The target is a YdeI/OmpD-associated family protein from Actinomycetes, or possibly one domain of it: MTDDNLRFASADEFAAWLEANHRTAREVWVAMPKKGTAVPSVTRAEALEVALCYGWIDGKSFSRNVPDGWWAQRFSPRRPRSSWSKINCVKVEELVAAGRMRPAGLEQVELAKVNGRWAAAYAPSSTAEGPSDPPAARP

The starting design is an 80-residue minibinder: MIEEYLKKADEFEKLLKKALKRAKEKKDKKAVEIADYLLWRVRNLQNILRNDNGDAESERRLERVAKNVFQASEKFLKSQ

Folding the sequences together gives this model.
Amino acid sequence: MTDDNLRFASADEFAAWLEANHRTAREVWVAMPKKGTAVPSVTRAEALEVALCYGWIDGKSFSRNVPDGWWAQRFSPRRPRSSWSKINCVKVEELVAAGRMRPAGLEQVELAKVNGRWAAAYAPSSTAEGPSDPPAARP
Amino acid sequence: MIEEYLKKADEFEKLLKKALKRAKEKKDKKAVEIADYLLWRVRNLQNILRNDNGDAESERRLERVAKNVFQASEKFLKSQ
Repeated sequence: MTDDNLRFASADEFAAWLEANHRTAREVWVAMPKKGTAVPSVTRAEALEVALCYGWIDGKSFSRNVPDGWWAQRFSPRRPRSSWSKINCVKVEELVAAGRMRPAGLEQVELAKVNGRWAAAYAPSSTAEGPSDPPAARP
Repeated sequence: MIEEYLKKADEFEKLLKKALKRAKEKKDKKAVEIADYLLWRVRNLQNILRNDNGDAESERRLERVAKNVFQASEKFLKSQ
């Protein structure tokens, strides 16, 4: 079990956590219910959108120490030369238009534009940066 | 605002711990699940409040989050 498997009842709760912790935390493992578990929870889609607002991204690792009926997704700050997918670039453009991007997220977009990774995401041969395999790969 | 919310969160944590212990003794699985869930939310709120950066938009969101946690905790505790 990672010591930081956290649960969030909503996108607002996860956003509040990131607002407070995004500069100092190295990662967060967000535990979410599997299909058929009826508890209040942030969804994976919502969690990714919130993470993008703060310049964070879903990781390539998963936790094996979650209760039955749950799975966990790792989120961490983008690295300075992090690859960008076209899907995430489009999501970020939508977040900008909606006024949802935070300063830290906008800094990551600017860095990606300066270092060529934003443009590379739209290239014809681009592959999705995509989420890592979650621990509950068969939902 | 932060100090007030931390005091309330500490109070709810103490009450929820007692409710959890009582629910386990009574083998009330539903109450155990709800109390444990609310303790997770209260502890997450305490962490958020201790690390708050004070930005005005984030303060409005934090107020919504805190009030929701407190309301849910109070509702559960009144039902016990």

The binder's second and third helices lie against a target helix running from Asp12 to Asn21 and against loops around Arg7 and Pro40. That target helix presents three acidic residues, Asp12, Glu13 and Glu19, beside a nonpolar patch of Ala16, Trp17 and Ala20.

All structures and binding outcomes here are computed predictions; none comes from an experiment. Each mutant is compared with the parent, meaning the best design so far.

Q: Is binding gained or reduced by changing the binder's arginine 61 to glutamine?

A: Greatly reduced, the prediction says. On the third helix, Arg61 rests against the target's Asp12 and Ala15, forms a salt bridge with Glu19 and hydrogen-bonds to Tyr54. The shorter, neutral glutamine keeps only Ala15 and adds a bond to the Ala16 backbone. The binder also shifts, suggesting that this position helps seat it.

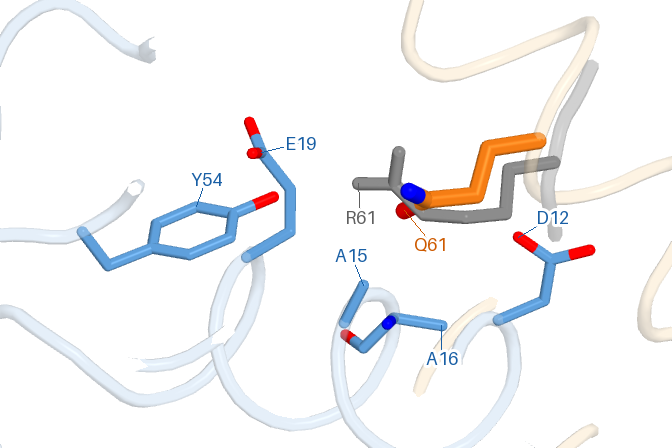
Arginine 61 to glutamine, with the old side chain gray, the new one orange, and target residues including Asp12, Glu19 and Tyr54 blue. In every panel, a dashed line is a polar contact in that particular model; some don't hold up in repeat predictions, and the text doesn't count them.

Q: Does valine 65 to glutamate hurt or help binding?

A: It is predicted to hurt badly. Val65, on the binder's third helix, sits against the target's Asp12 and Glu13. The mutant cannot be placed reliably on the target, plausibly because those two acids repel the new negative charge.

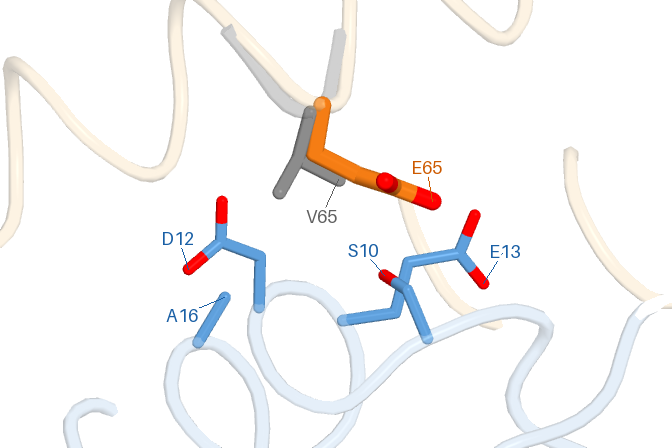
Valine 65 to glutamate, overlaid on the parent's pose beside target Asp12 and Glu13.

Q: Would isoleucine 34 to tryptophan hurt how the binder sticks?

A: No, it is actually expected to help. Ile34, on the second helix, has no consistent contact with the target, whereas tryptophan reaches the target's Val39 and Pro40. Its broad ring probably covers nonpolar loop surface that isoleucine leaves exposed. This mutant becomes the parent.

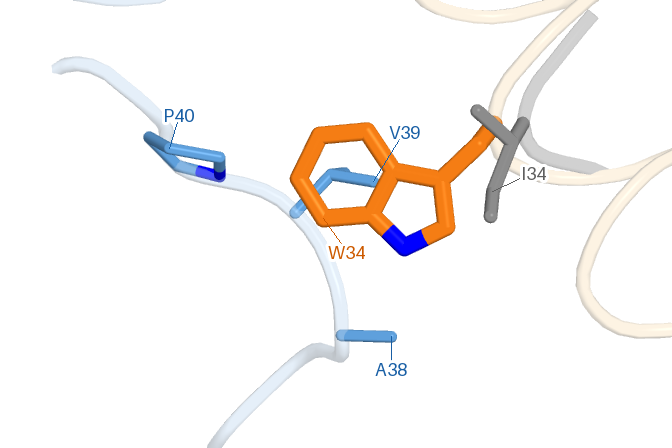
Isoleucine 34 to tryptophan, with target Ala38, Val39 and Pro40.

Q: In which direction, if any, does asparagine 47 to aspartate move binding?

A: Sharply downward, as modelled. Asn47, on the second helix, hydrogen-bonds to the target's Asn21. Aspartate bonds to both Asn21 and Trp17, so the contacts alone do not explain the drop. One possibility is the cost of pulling a charged group partly out of water.

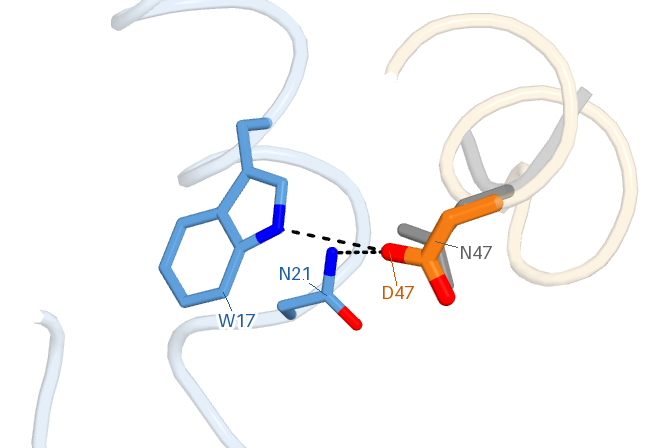
Asparagine 47 to aspartate, with target Trp17 and Asn21.

Q: Should isoleucine 48 to phenylalanine be considered a gain-of-binding mutation?

A: No, it brings a large predicted loss. Ile48, on the second helix, nestles against the target's Ala16 and Trp17. With phenylalanine, no dependable bound arrangement emerges. Both residues are hydrophobic, so the likely trouble is the size and shape of the ring.

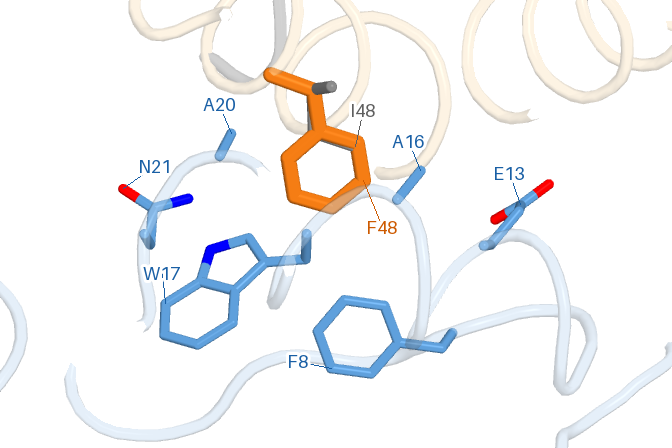
Isoleucine 48 to phenylalanine, overlaid on the parent's pose near target Ala16, Trp17 and Ala20.

Q: What is the expected outcome of lysine 30 to arginine?

A: Probably unchanged binding. Neither side chain makes lasting contact with the target from this spot on the second helix, and the positive charge is conserved. The parent keeps Lys30.

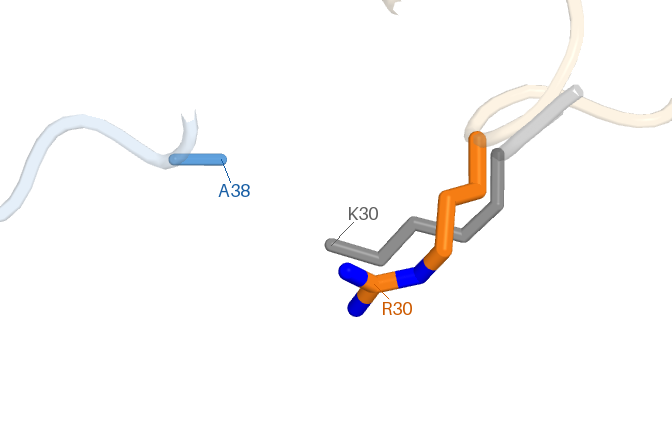
Lysine 30 to arginine, with target Ala38.

Q: Is binding gained or reduced with arginine 61 to isoleucine?

A: Predicted binding is much reduced. In this parent, Arg61 touches the target's Asp12, Ala15 and Ala16 and hydrogen-bonds to Tyr54. The mutant's placement is uncertain. A short, branched side chain that cannot hydrogen-bond seems a poor match for the polar groups around this site.

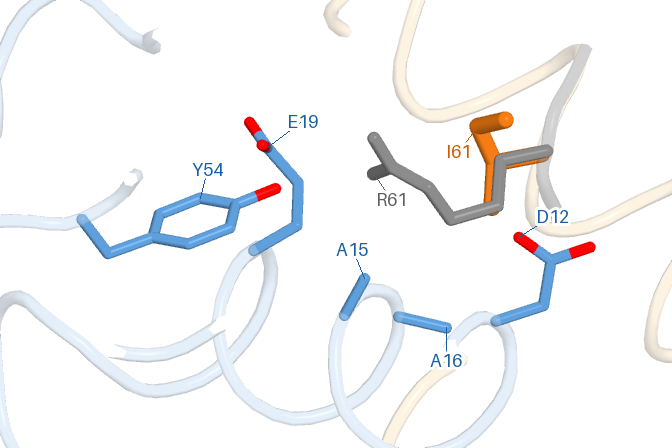
Arginine 61 to isoleucine, overlaid on the parent's pose among target Asp12, Ala15, Ala16, Glu19 and Tyr54.

Q: Does arginine 64 to lysine hurt or help?

A: It hurts predicted binding. Both residues form a salt bridge from the third helix to the target's Asp12, so the contacts offer no clear cause. Arginine's flat guanidinium group may engage the carboxylate better than lysine's single amine does.

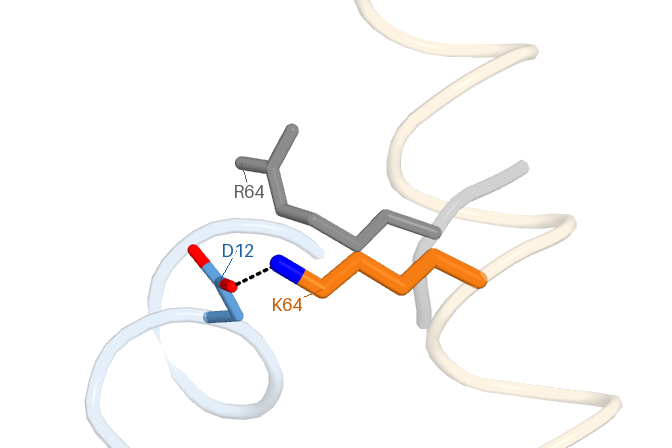
Arginine 64 to lysine, with target Asp12.

Q: Would asparagine 47 to isoleucine hurt the binder's hold on the target?

A: Yes, it is predicted to hurt severely. Isoleucine cannot make Asn47's hydrogen bond to the target's Asn21, and the mutant finds no convincing way to dock. Together with the aspartate result, this suggests a need for a polar but uncharged side chain.

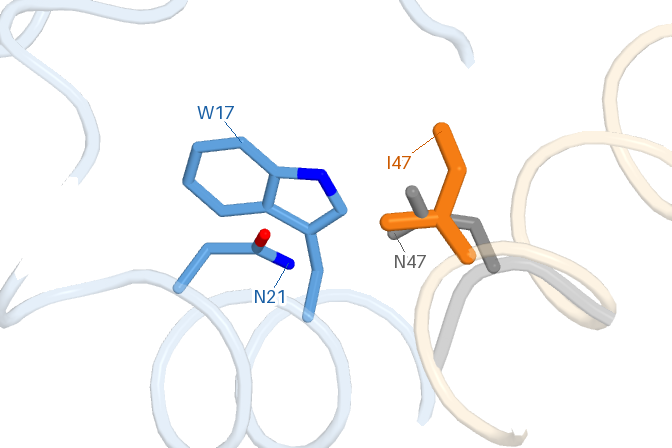
Asparagine 47 to isoleucine, with target Trp17 and Asn21.

Q: In which direction, if any, does tryptophan 40 to asparagine move binding?

A: Strongly upward, by prediction. Trp40, on the second helix, leans on the target's Leu6 and Arg7. Asparagine still touches Arg7 and also hydrogen-bonds to the backbone of Asn5 and Arg7, while the binder's Tyr37 gains contact with the target's Trp70. A small amide, able to both donate and accept hydrogen bonds, appears to suit this loop's backbone better than a bulky ring. This mutant, which also carries Trp34, becomes the parent.

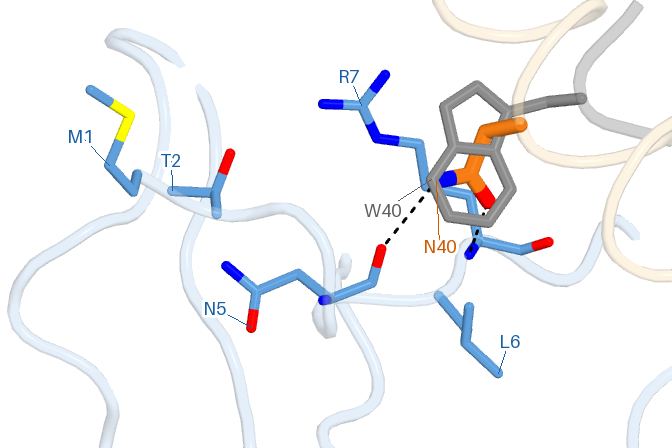
Tryptophan 40 to asparagine, with target Asn5, Leu6 and Arg7.

Q: Does glutamate 33 to tyrosine count as a gain-of-binding mutation?

A: No, its computed effect is neutral. Glu33, on the second helix, only grazes the target's Thr37 and Ala38. Tyrosine settles against Thr37, Val39 and Trp70, but the binder's Ser58 loses its hydrogen bond to the target's Glu19. The changes may offset each other, and Glu33 stays.

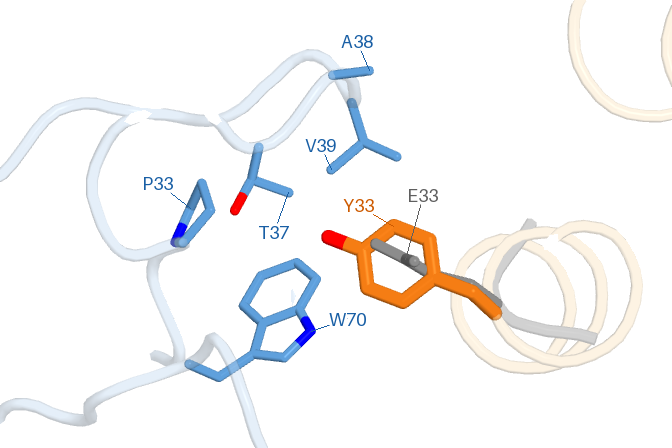
Glutamate 33 to tyrosine, with target Thr37, Val39 and Trp70.

Q: What outcome is expected from isoleucine 48 to tyrosine?

A: Probably diminished binding. Ile48 now contacts the target's Ala16, Trp17 and Ala20, and tyrosine keeps only the alanines. The binder's Asn51 and Ser58 lose hydrogen bonds to the target's Asn21 and Glu19, respectively, although binder Arg61 gains a salt bridge to target Asp12. As with phenylalanine, an aromatic ring seems to fit this patch poorly.

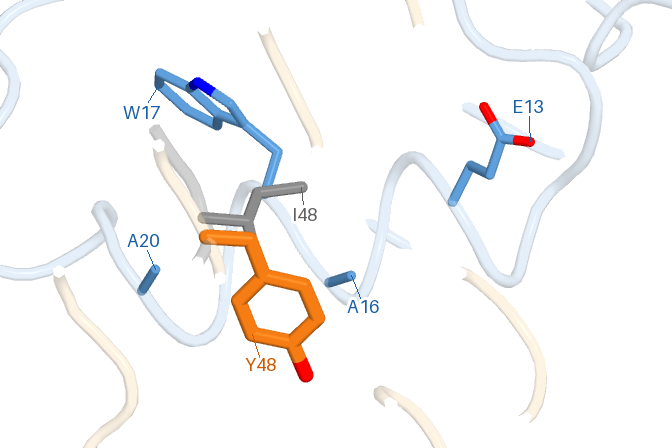
Isoleucine 48 to tyrosine, with target Ala16, Trp17 and Ala20.

Q: Is binding gained or reduced with arginine 41 to tyrosine?

A: Heavily reduced in the prediction. Arg41, on the second helix, touches the target's Ala9 and forms a salt bridge with Glu13. Tyrosine spreads over the target's Arg7, Phe8 and Ala9 and bonds to the backbone of Ala9 and Pro40. However, the salt bridge disappears, as does the bond from binder Asn40 to target Asn5. The new contacts apparently cannot replace what arginine supplies.

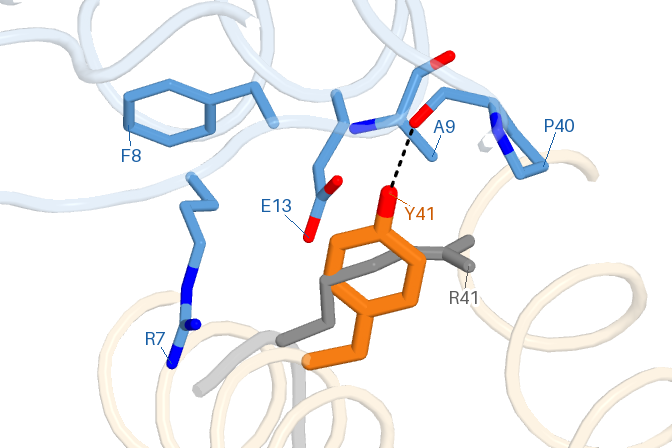
Arginine 41 to tyrosine, with target Arg7, Phe8, Ala9, Glu13 and Pro40.

Q: Does arginine 61 to histidine hurt or help?

A: Neither, as modelled. Histidine gives up arginine's links to the target's Glu19 and Tyr54, but hydrogen-bonds to both the side chain and backbone of Asp12 and lies against Ala15 and Ala16. Elsewhere, binder Asn44 gains contact with target Phe8, while binder Asp55 and Ser58 lose their links to target Arg102 and Glu19, respectively. Holding on to Asp12 may be what separates histidine from glutamine and isoleucine, though those mutants have different parents. Arg61 stays.

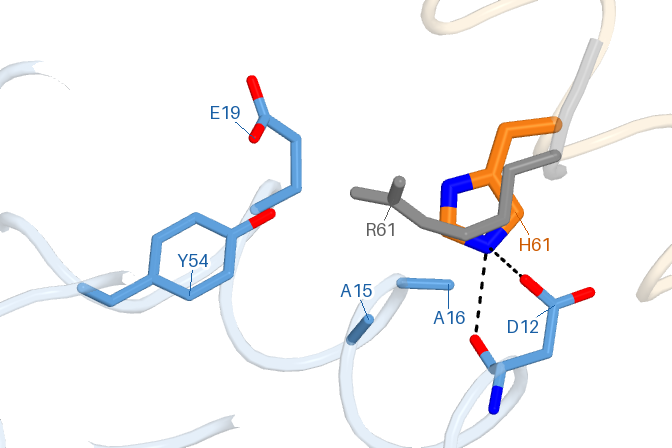
Arginine 61 to histidine, with target Asp12, Ala15, Ala16, Glu19 and Tyr54.

Q: Would asparagine 51 to isoleucine hurt how the binder sticks?

A: No, little effect is predicted. Asn51, on the second helix, touches the target's Ala20 and hydrogen-bonds to Asn21, and isoleucine retains only the Ala20 contact. Binder Arg61 gains a salt bridge to target Asp12, and binder Arg41 slips off target Ala9. The hydrogen bond from position 51 looks dispensable, but the mutation is not carried forward.

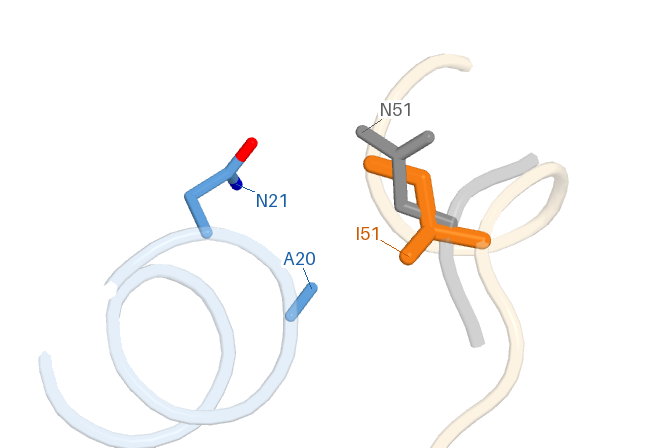
Asparagine 51 to isoleucine, with target Ala20 and Asn21.

Q: In which direction, if any, does tryptophan 34 to isoleucine move binding?

A: There is no clear predicted change. Trp34 covers the target's Val39 and Pro40, while the restored isoleucine merely brushes Val39. Binder Glu33 gains a hydrogen bond to target Trp70, and binder Asn51 loses its bond to target Asn21. Tryptophan may matter less now that Asn40 is present. The parent keeps Trp34.

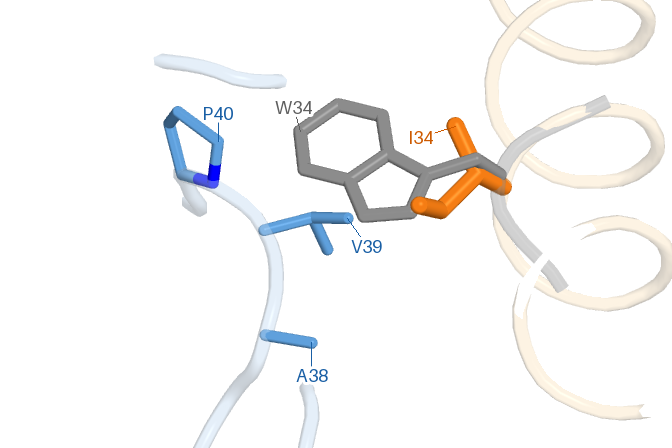
Tryptophan 34 to isoleucine, with target Ala38, Val39 and Pro40.

Q: Should arginine 41 to lysine be considered a gain-of-binding mutation?

A: No, predicted binding falls steeply. Lysine keeps both the contact with the target's Ala9 and the salt bridge to Glu13, leaving the loss unexplained by contacts. Since tyrosine also fares badly, arginine's particular reach and hydrogen-bonding geometry may matter here.

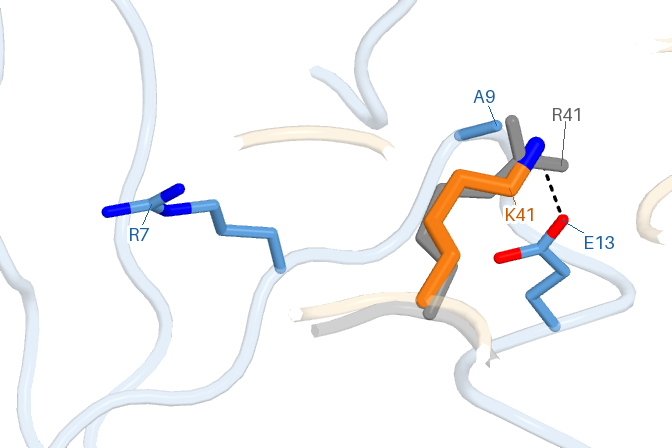
Arginine 41 to lysine, with target Arg7, Ala9 and Glu13.

The best design overall carries isoleucine 34 to tryptophan and tryptophan 40 to asparagine: MIEEYLKKADEFEKLLKKALKRAKEKKDKKAVEWADYLLNRVRNLQNILRNDNGDAESERRLERVAKNVFQASEKFLKSQ

It is predicted to bind far better than the starting design, and its interface is modelled with confidence.

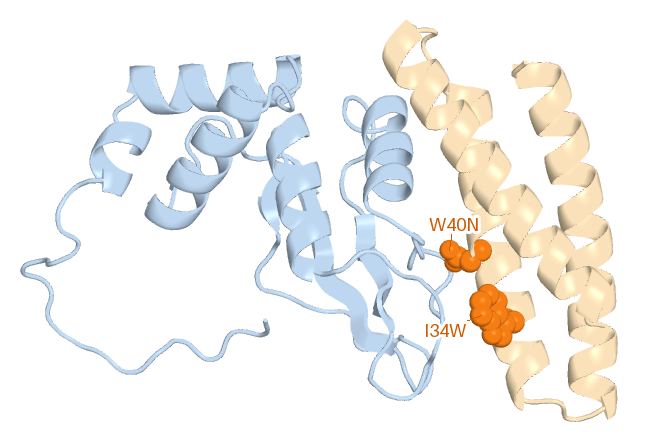
The final complex, with the target pale blue, the binder pale orange, and the binder's changed side chains, Trp34 and Asn40, as orange spheres.

Along the target's loops, the predictions favor a small amide at binder position 40, where asparagine bonds to the backbone of target Asn5 and Arg7 and gives the largest improvement. Nearby, binder Tyr37 and Trp34 cover target Val39 and Pro40, although the tryptophan appears optional once Asn40 is in place.

At the target's nonpolar patch, they favor a compact aliphatic residue, binder Ile48, over phenylalanine or tyrosine. Next to it, binder position 47 does best with neutral, polar asparagine facing target Asn21, while position 51 also accepts isoleucine.

Against the target's acidic Asp12, Glu13 and Glu19, they favor arginine at binder positions 41 and 64, arginine or histidine at 61, and uncharged valine at 65. The choices they argue against are lysine at 41 or 64, tyrosine at 41, glutamine or isoleucine at 61, aspartate or isoleucine at 47, aromatic rings at 48, and glutamate at 65.